Mutating a nanobody against a MaoC-like dehydratase domain

The target was the N-terminal of MaoC-like dehydratase domain-containing protein from Pseudomonadota.

Target sequence: MVDPLTTFEAAEIGRPLREGHIRLTQADVDAFCALLGYDDPAYRADAPGGPVAPTSMGLTFGLRLGWEADVFPPGAIRVGDRNRYGVPARPGDDLTTVLTITARFVRRERKFLEYEMVTRNRTGDLVCSVAFTAIVP

Starting nanobody, numbered sequentially along the chain: QVQLQESGGGLVQAGGSLRLSCAASAADRGIVGMGWYRQAPGKERAAAAAADSGGGTTAADSVKGRFTISRDNAKNTVYLQMNSLKPEDTAVYYCAALSWRSTITMYWGQGTQVTVSS

Predicted starting complex, target first:
Amino acid sequence: MVDPLTTFEAAEIGRPLREGHIRLTQADVDAFCALLGYDDPAYRADAPGGPVAPTSMGLTFGLRLGWEADVFPPGAIRVGDRNRYGVPARPGDDLTTVLTITARFVRRERKFLEYEMVTRNRTGDLVCSVAFTAIVP
Amino acid sequence: QVQLQESGGGLVQAGGSLRLSCAASAADRGIVGMGWYRQAPGKERAAAAAADSGGGTTAADSVKGRFTISRDNAKNTVYLQMNSLKPEDTAVYYCAALSWRSTITMYWGQGTQVTVSS
Repeated sequence: MVDPLTTFEAAEIGRPLREGHIRLTQADVDAFCALLGYDDPAYRADAPGGPVAPTSMGLTFGLRLGWEADVFPPGAIRVGDRNRYGVPARPGDDLTTVLTITARFVRRERKFLEYEMVTRNRTGDLVCSVAFTAIVP
Repeated sequence: QVQLQESGGGLVQAGGSLRLSCAASAADRGIVGMGWYRQAPGKERAAAAAADSGGGTTAADSVKGRFTISRDNAKNTVYLQMNSLKPEDTAVYYCAALSWRSTITMYWGQGTQVTVSS
């Protein structure tokens, strides 16, 4: 039985539905950069003032939570995004991501859910917010 | 597992254009970036262009201004528009997708040949 709070019919708007935690490492940043071809000196371990992760790496924290926690229904179609960026993530950060369903509506006979996954560092600063709209069964 | 299918390679005259596409099968789970690498004869495989899931893009200096990468998230497809092609762009072009679920993993396509004649 799927968690009923992930379904269109029973979704509870604004309620934190899932929470995930990650300790970001330089090895994670290095692998991401190597695989995507990001070579800005700011990402290297020896960066002056300490390294940062690429801004786009922040999106992965939210998306990982959604897939690992099996929140997105099978067959859901992603039809729009909006993302927000705050402070960069840094190797050594303890990051917390919270997933919330933020809207539920019907349009043109299709069911829609909106999701938001917000990642914050230990001091509560926004790192990244991933939000998108999906057509769901 | 992510499987990648490239298309669009071929023979083109210098100054011409070509558009590569790469579709990822069942791969919308955890894909955080897609891109293109190329391997010219006698050289190591090198990044040509990449796009992350937030719309950020990179391109090698040798292709900046000539190659444009774009994504169609609804089709799990990435495109490489290659303009003003030069003979030195001749290479096998590989699609790559970066997946980050429990671990970070790159998946590779089989490659498509691009040949630019003078």

All structures and mutation effects here were inferred by computation, not measured.

The first mutant, V32P with T58S, improved predicted binding over the starting nanobody. In CDR1, Pro32 lay against target Phe32 and Thr60, as valine had. In CDR2, Ser58 traded threonine's packing on target Tyr38 for a hydrogen bond to the target's Leu36 backbone. Neither mutation could be credited alone, and the pair became the working design.

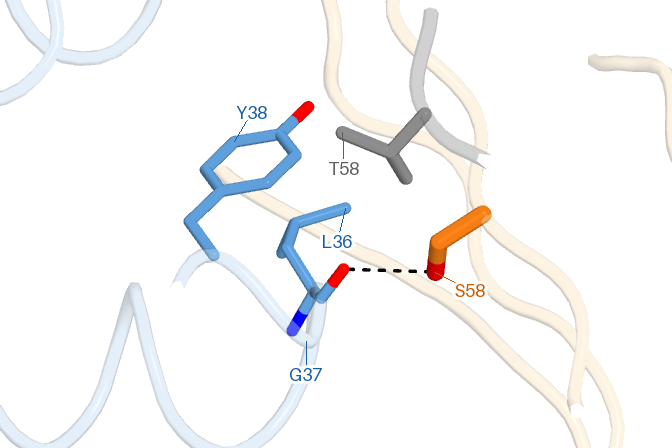
T58S near target Leu36 and Tyr38, with the old side chain gray, the new one orange and target residues blue. The close-ups each come from a single predicted structure, whose polar contacts are dashed; the text goes by what most predictions agree on, which may be fewer bonds.

Under G56N and S58L, the interface was predicted to become much weaker, and no reliable pose emerged. Leucine lacks the hydroxyl that serine could offer the target's Leu36 backbone, and asparagine added bulk where glycine had grazed target Leu36 and Tyr38. Either could have hurt.

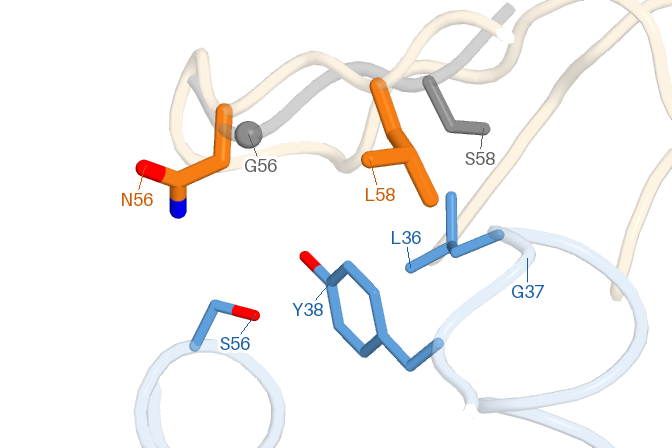
S58L and G56N near target Leu36, Tyr38 and Ser56.

In the A50F and I104L mutant, predicted recognition was far poorer, again without a dependable pose. The binder's Ala50 had nestled against target Leu35 and Leu36, perhaps leaving no room for a ring. Its Ile104, in CDR3, had rested on target Asp28 and Ala31, so reshaping that side chain may also have mattered.

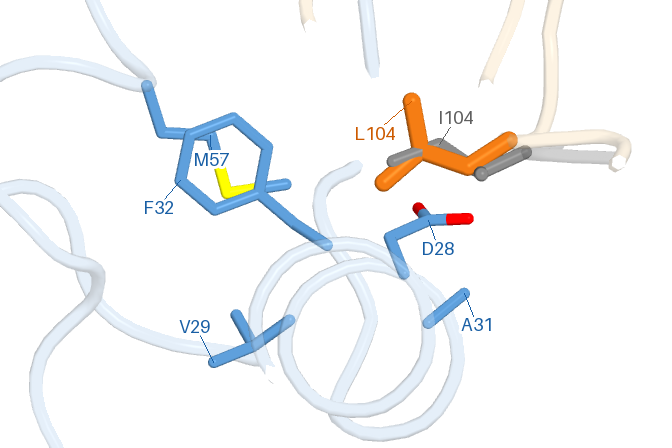
I104L laid onto the earlier pose, near target Asp28, Ala31 and Phe32.

G30F was expected to strengthen binding. The CDR1 glycine had only brushed target Thr60, Leu63, Arg64 and Trp67, whereas phenylalanine packed against all of them. Covering that largely nonpolar surface probably outweighed the loss of the binder's Asp52 hydrogen bonds to target Tyr38 and Ser56. Phe30 joined the working design.

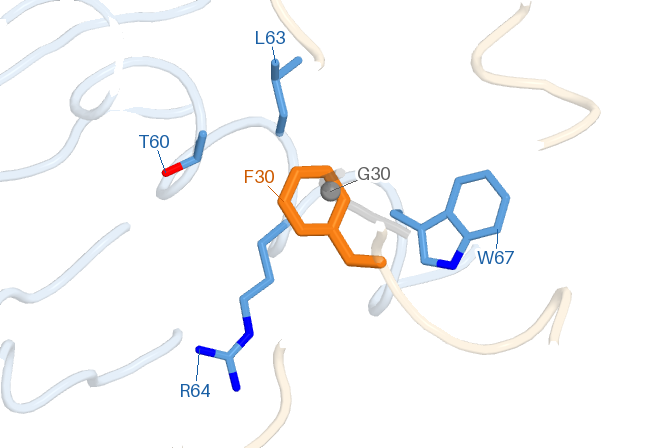
G30F beside target Thr60, Leu63, Arg64 and Trp67.

D28G left predicted binding about unchanged. The CDR1 aspartate had scarcely reached target Trp67, and glycine made a backbone hydrogen bond to it. That brought no clear benefit, so the mutation was set aside.

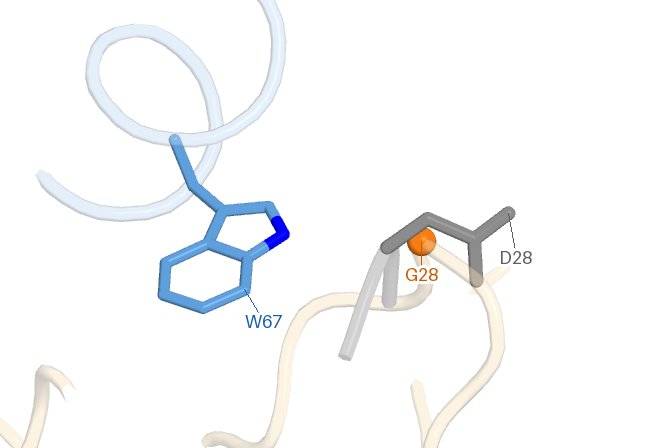
D28G beside target Trp67.

With F30H, the modelled interface became weaker. Histidine touched the same target residues as phenylalanine, and the binder's Asp52 even regained its hydrogen bonds. A smaller, more polar ring presumably suited this greasy patch less well, so Phe30 stayed.

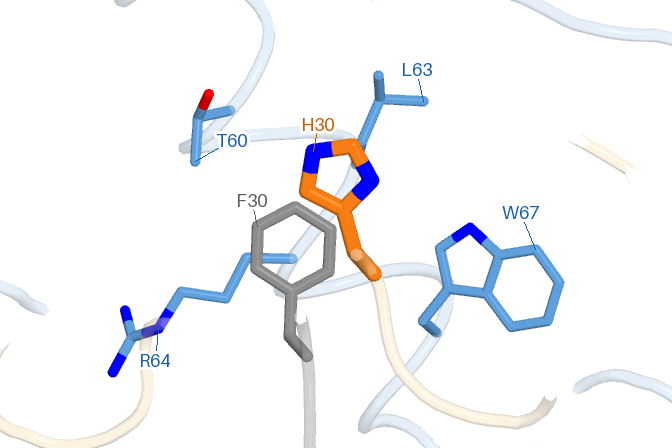
F30H beside target Thr60, Leu63, Arg64 and Trp67.

The L98F and T103Y mutant was predicted to recognize the target far less well. In CDR3, Leu98 had fitted against target Ala31, Phe32 and Leu35. Phenylalanine met Leu35 and Leu36 instead, and the pose shifted, possibly to accommodate the ring. The binder's Tyr103 found no lasting contact where threonine had skimmed target Asp28.

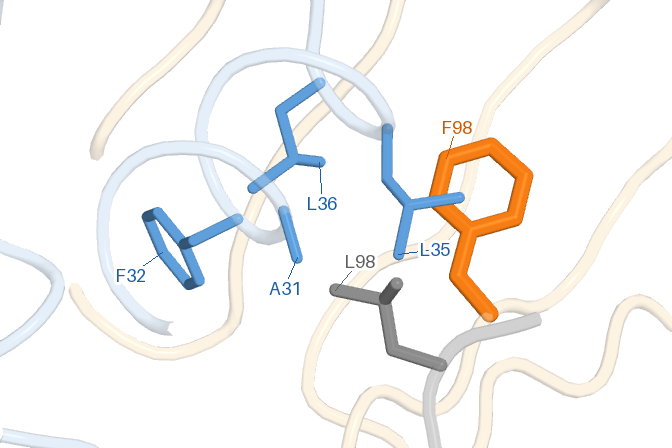
L98F among target Ala31, Phe32, Leu35 and Leu36.

Together, G33L, G35L, L98W and R101D were expected to weaken binding sharply. The nanobody took a different pose, with its Trp98 on target Phe32, Leu59 and Thr60. Its Asp101 lay on target Trp67, without arginine's backbone bond to target Arg64. Both glycines and Leu98 had faced target Leu35, so enlarging them all may have crowded that helix.

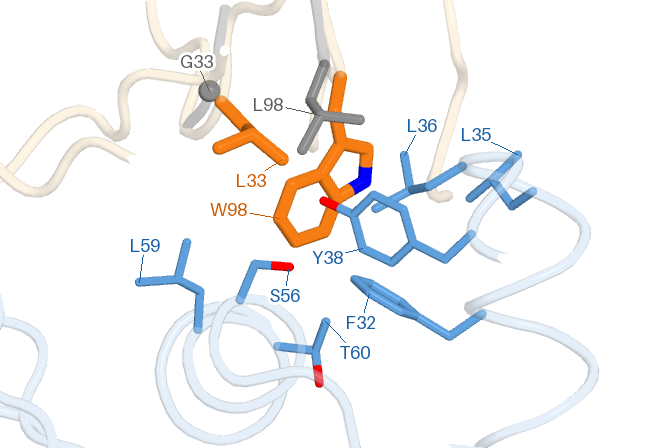
L98W and G33L near target Phe32, Leu35, Leu36 and Thr60, with the old binder laid onto the new pose.

F30W with P32V greatly reduced predicted binding. Tryptophan left the patch that phenylalanine had covered and settled on target Glu68, suggesting that it was too large. The binder's Val32 still touched target Phe32 and added Thr60, making it the less likely culprit.

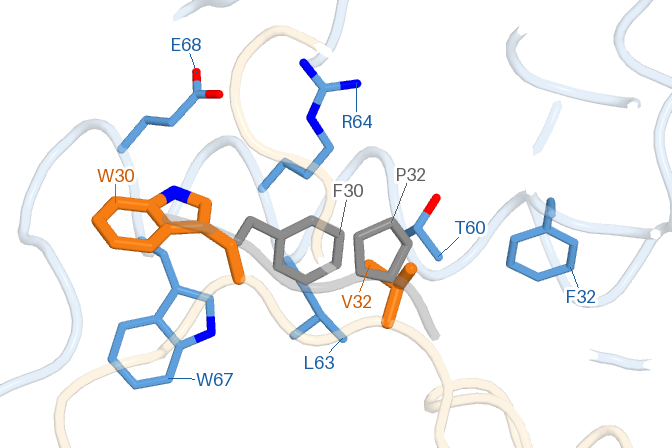
F30W and P32V near target Phe32, Thr60, Trp67 and Glu68.

Under G33A and R101E, the predicted interface grew stronger, and both were kept. The binder's Ala33 lightly touched target Phe32, Leu35 and Leu36, where glycine had grazed only Leu35. Its Glu101 retained the backbone bond to target Arg64, and a negative charge may sit better near that arginine. Their separate contributions were unresolved.

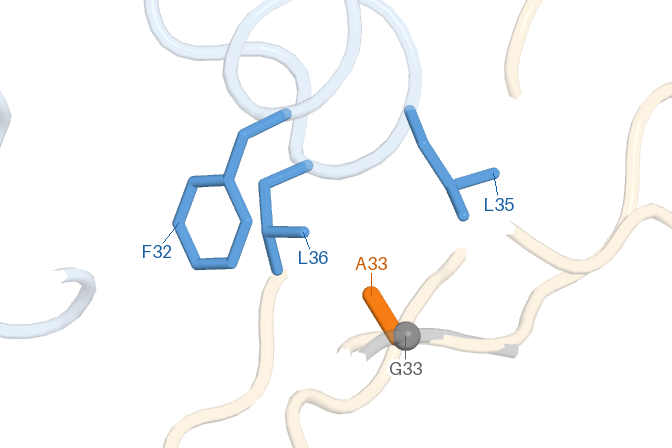
G33A facing target Phe32, Leu35 and Leu36.

In the G56V mutant, modelled recognition roughly equalled that of the working design. Valine leaned on target Ser56, where glycine had made no consistent contact. Touching a small polar residue probably buried little nonpolar surface, and the mutation was not adopted here.

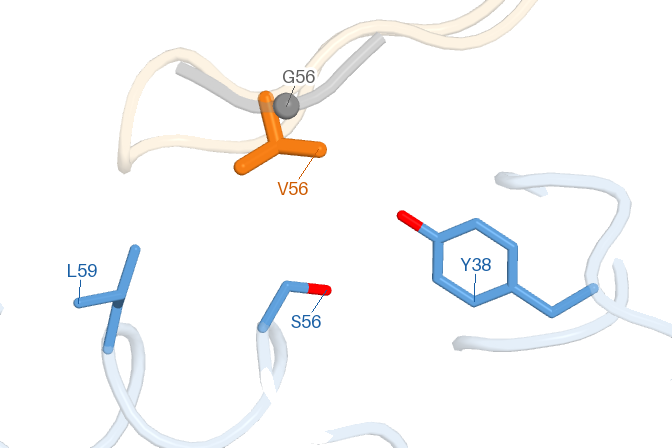
G56V near target Tyr38, Ser56 and Leu59.

S53T with I104L was expected to weaken binding. In CDR2, Thr53 remained at the fringe, near target Leu63. The binder's Leu104 kept its backbone bond to target Asp28 but exchanged target Ala31 for Phe32, while its Trp100 lost target Thr60. The differently branched side chain may have unsettled CDR3.

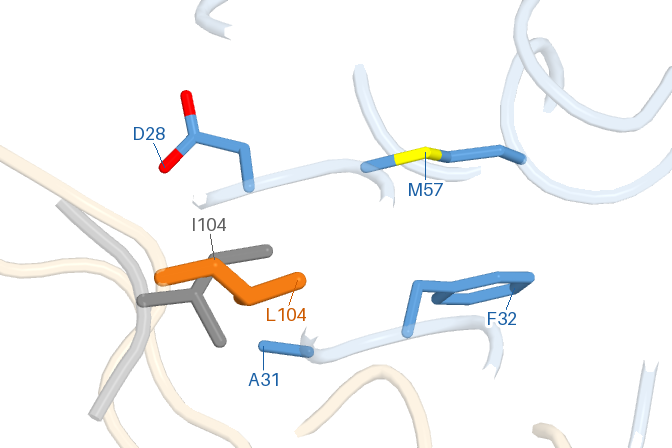
I104L near target Asp28, Ala31 and Phe32.

Combining D28G, D52T, G56V and S99V improved predicted binding, and all four entered the working design. The binder's Thr52 packed on target Leu36 as well as Phe32, plausibly suiting these hydrophobic residues better than charged aspartate. Its Gly28 and Val56 repeated contacts that had made little difference singly, and Val99, like serine, made no stable contact. D52T was a tempting explanation, but it was not tested alone.

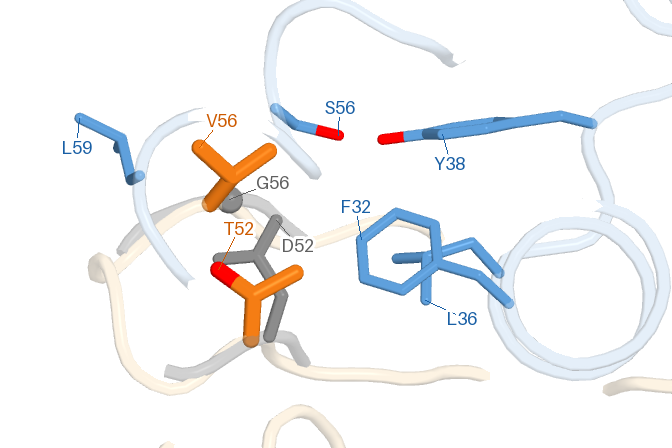
D52T and G56V near target Phe32, Leu36 and Ser56.

With S58D and I104T, the computed interface became much weaker. The binder's Asp58 lost the bond to the target's Leu36 backbone, consistent with a carboxylate being unable to donate to a carbonyl. Its Thr104 added a hydrogen bond to target Asp28, but that did not rescue the pair.

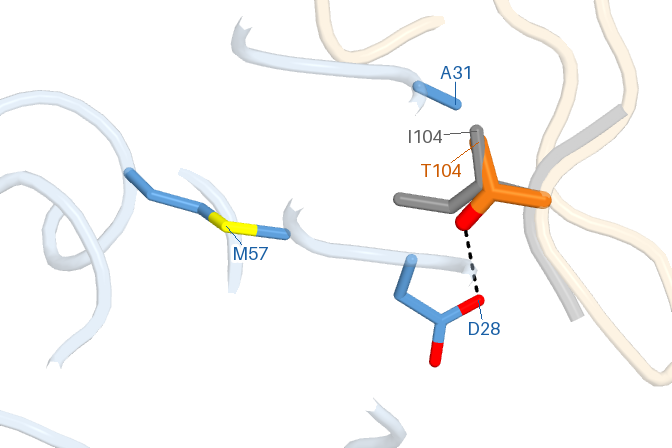
I104T near target Asp28, Ala31 and Met57.

The mutant carrying I31V, S53A, T103S and M106V was predicted to recognize the target about equally well, and was not retained. Binder positions 31, 53 and 103 had little or no contact before or after. In CDR3, Val106 gave up methionine's packing on target Leu35 and merely brushed Ala31, suggesting that this contact was dispensable.

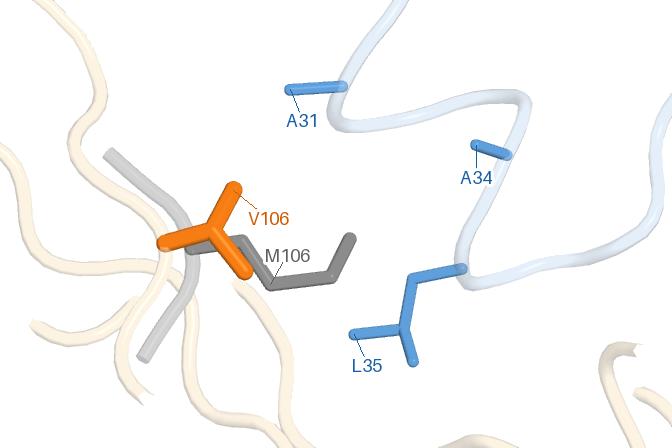
M106V near target Ala31, Ala34 and Leu35.

R29D, G35K, G54V and S58R together were expected to weaken binding severely, and gave no trustworthy pose. The first three replaced residues that had only skirted the target. Lysine put a long, charged side chain near target Leu35, and arginine replaced the compact serine bonded to target Leu36. Both were plausible causes.

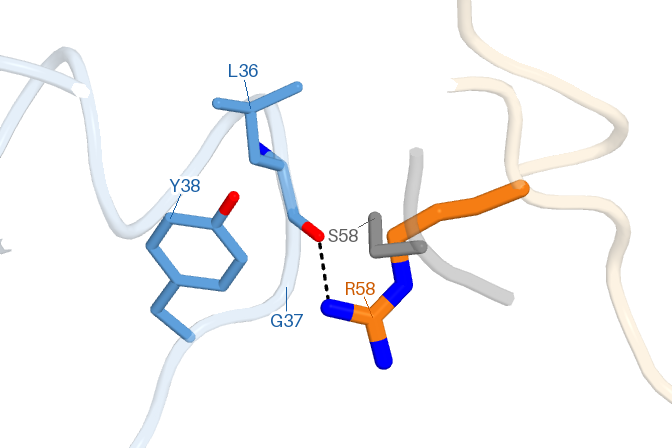
S58R near target Leu36, Gly37 and Tyr38.

S53V with M106R left predicted binding essentially level and was not kept. The binder's Val53 packed on target Leu63, which serine had hardly reached, while its Arg106 lost target Leu35 and just grazed Ala34. A gain and a loss may have cancelled, or both sites mattered little.

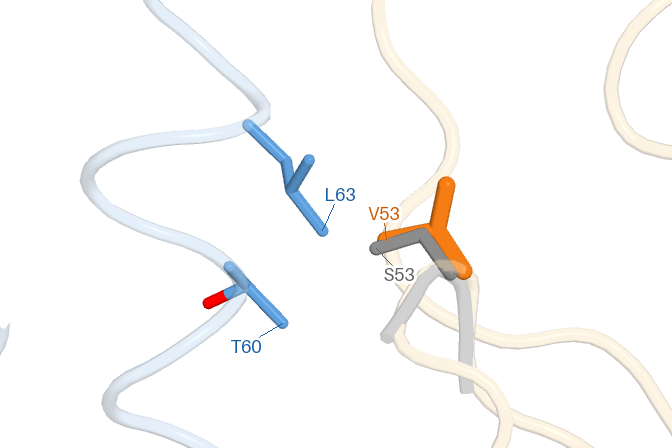
S53V near target Thr60 and Leu63.

Under A50S and I104D, the interface was predicted to become far weaker. The binder's Ser50 bonded to the target's Leu35 backbone but lost alanine's packing on Leu36. Its Asp104 let go of target Asp28, perhaps through charge repulsion. Nearby in CDR3, Trp100 lost target Thr60 and Phe61, and Glu101 lost its bond to target Arg64.

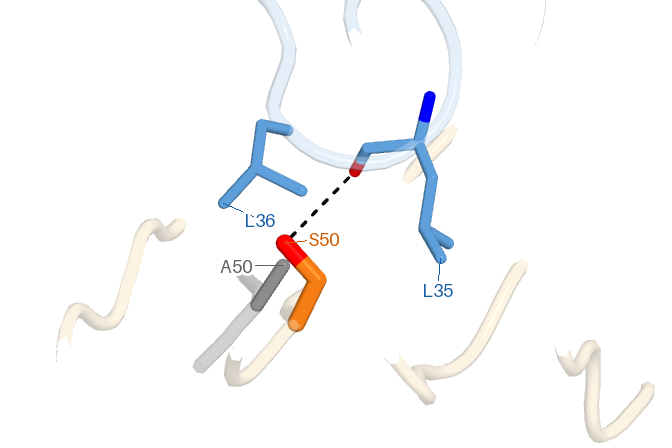
A50S beside target Leu35 and Leu36.

The best design overall carried D28G, G30F, V32P, G33A, D52T, G56V, T58S, S99V and R101E. It had a confidently modelled interface and was predicted to bind far better than the starting nanobody.

Final sequence: QVQLQESGGGLVQAGGSLRLSCAASAAGRFIPAMGWYRQAPGKERAAAAAATSGGVTSAADSVKGRFTISRDNAKNTVYLQMNSLKPEDTAVYYCAALVWESTITMYWGQGTQVTVSS

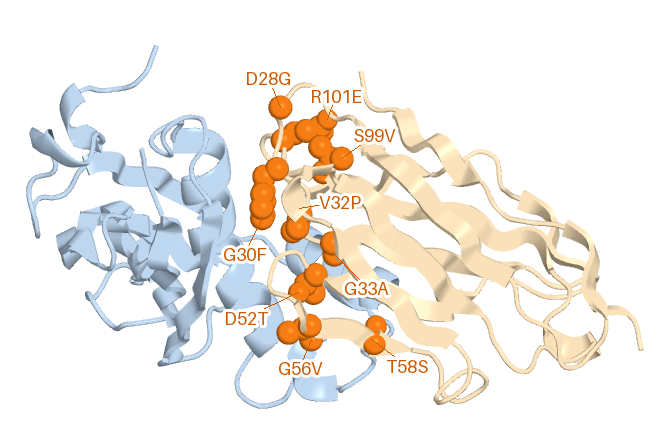
The final complex, with the target pale blue, the binder pale orange and side chains that differ from the start as orange spheres.

The predictions favor a binder that covers two largely nonpolar surfaces with closely sized side chains. Target Thr60, Leu63, Arg64 and Trp67 suited phenylalanine at binder position 30, which beat glycine and histidine directly, while a mutant with tryptophan fared badly. The binder's Trp100, never mutated, covered neighboring target Ile22, Thr60, Phe61 and Arg64. Target Phe32, Leu35 and Leu36 suited compact residues, namely the binder's Ala33, Ala50, Thr52 and Leu98.

Around those surfaces, the predictions favor keeping the binder's Ser58 bonded to the target's Leu36 backbone, its Ile104 against target Asp28, and its Glu101 backbone bonded to target Arg64. They argue against aromatics at binder positions 50 and 98, bulk at 35, large or charged residues at 58, and replacing Ile104, although all of these were tested only in combination. Binder positions 53 and 106 looked more forgiving, and an extra hydrogen bond was no guarantee of stronger predicted binding.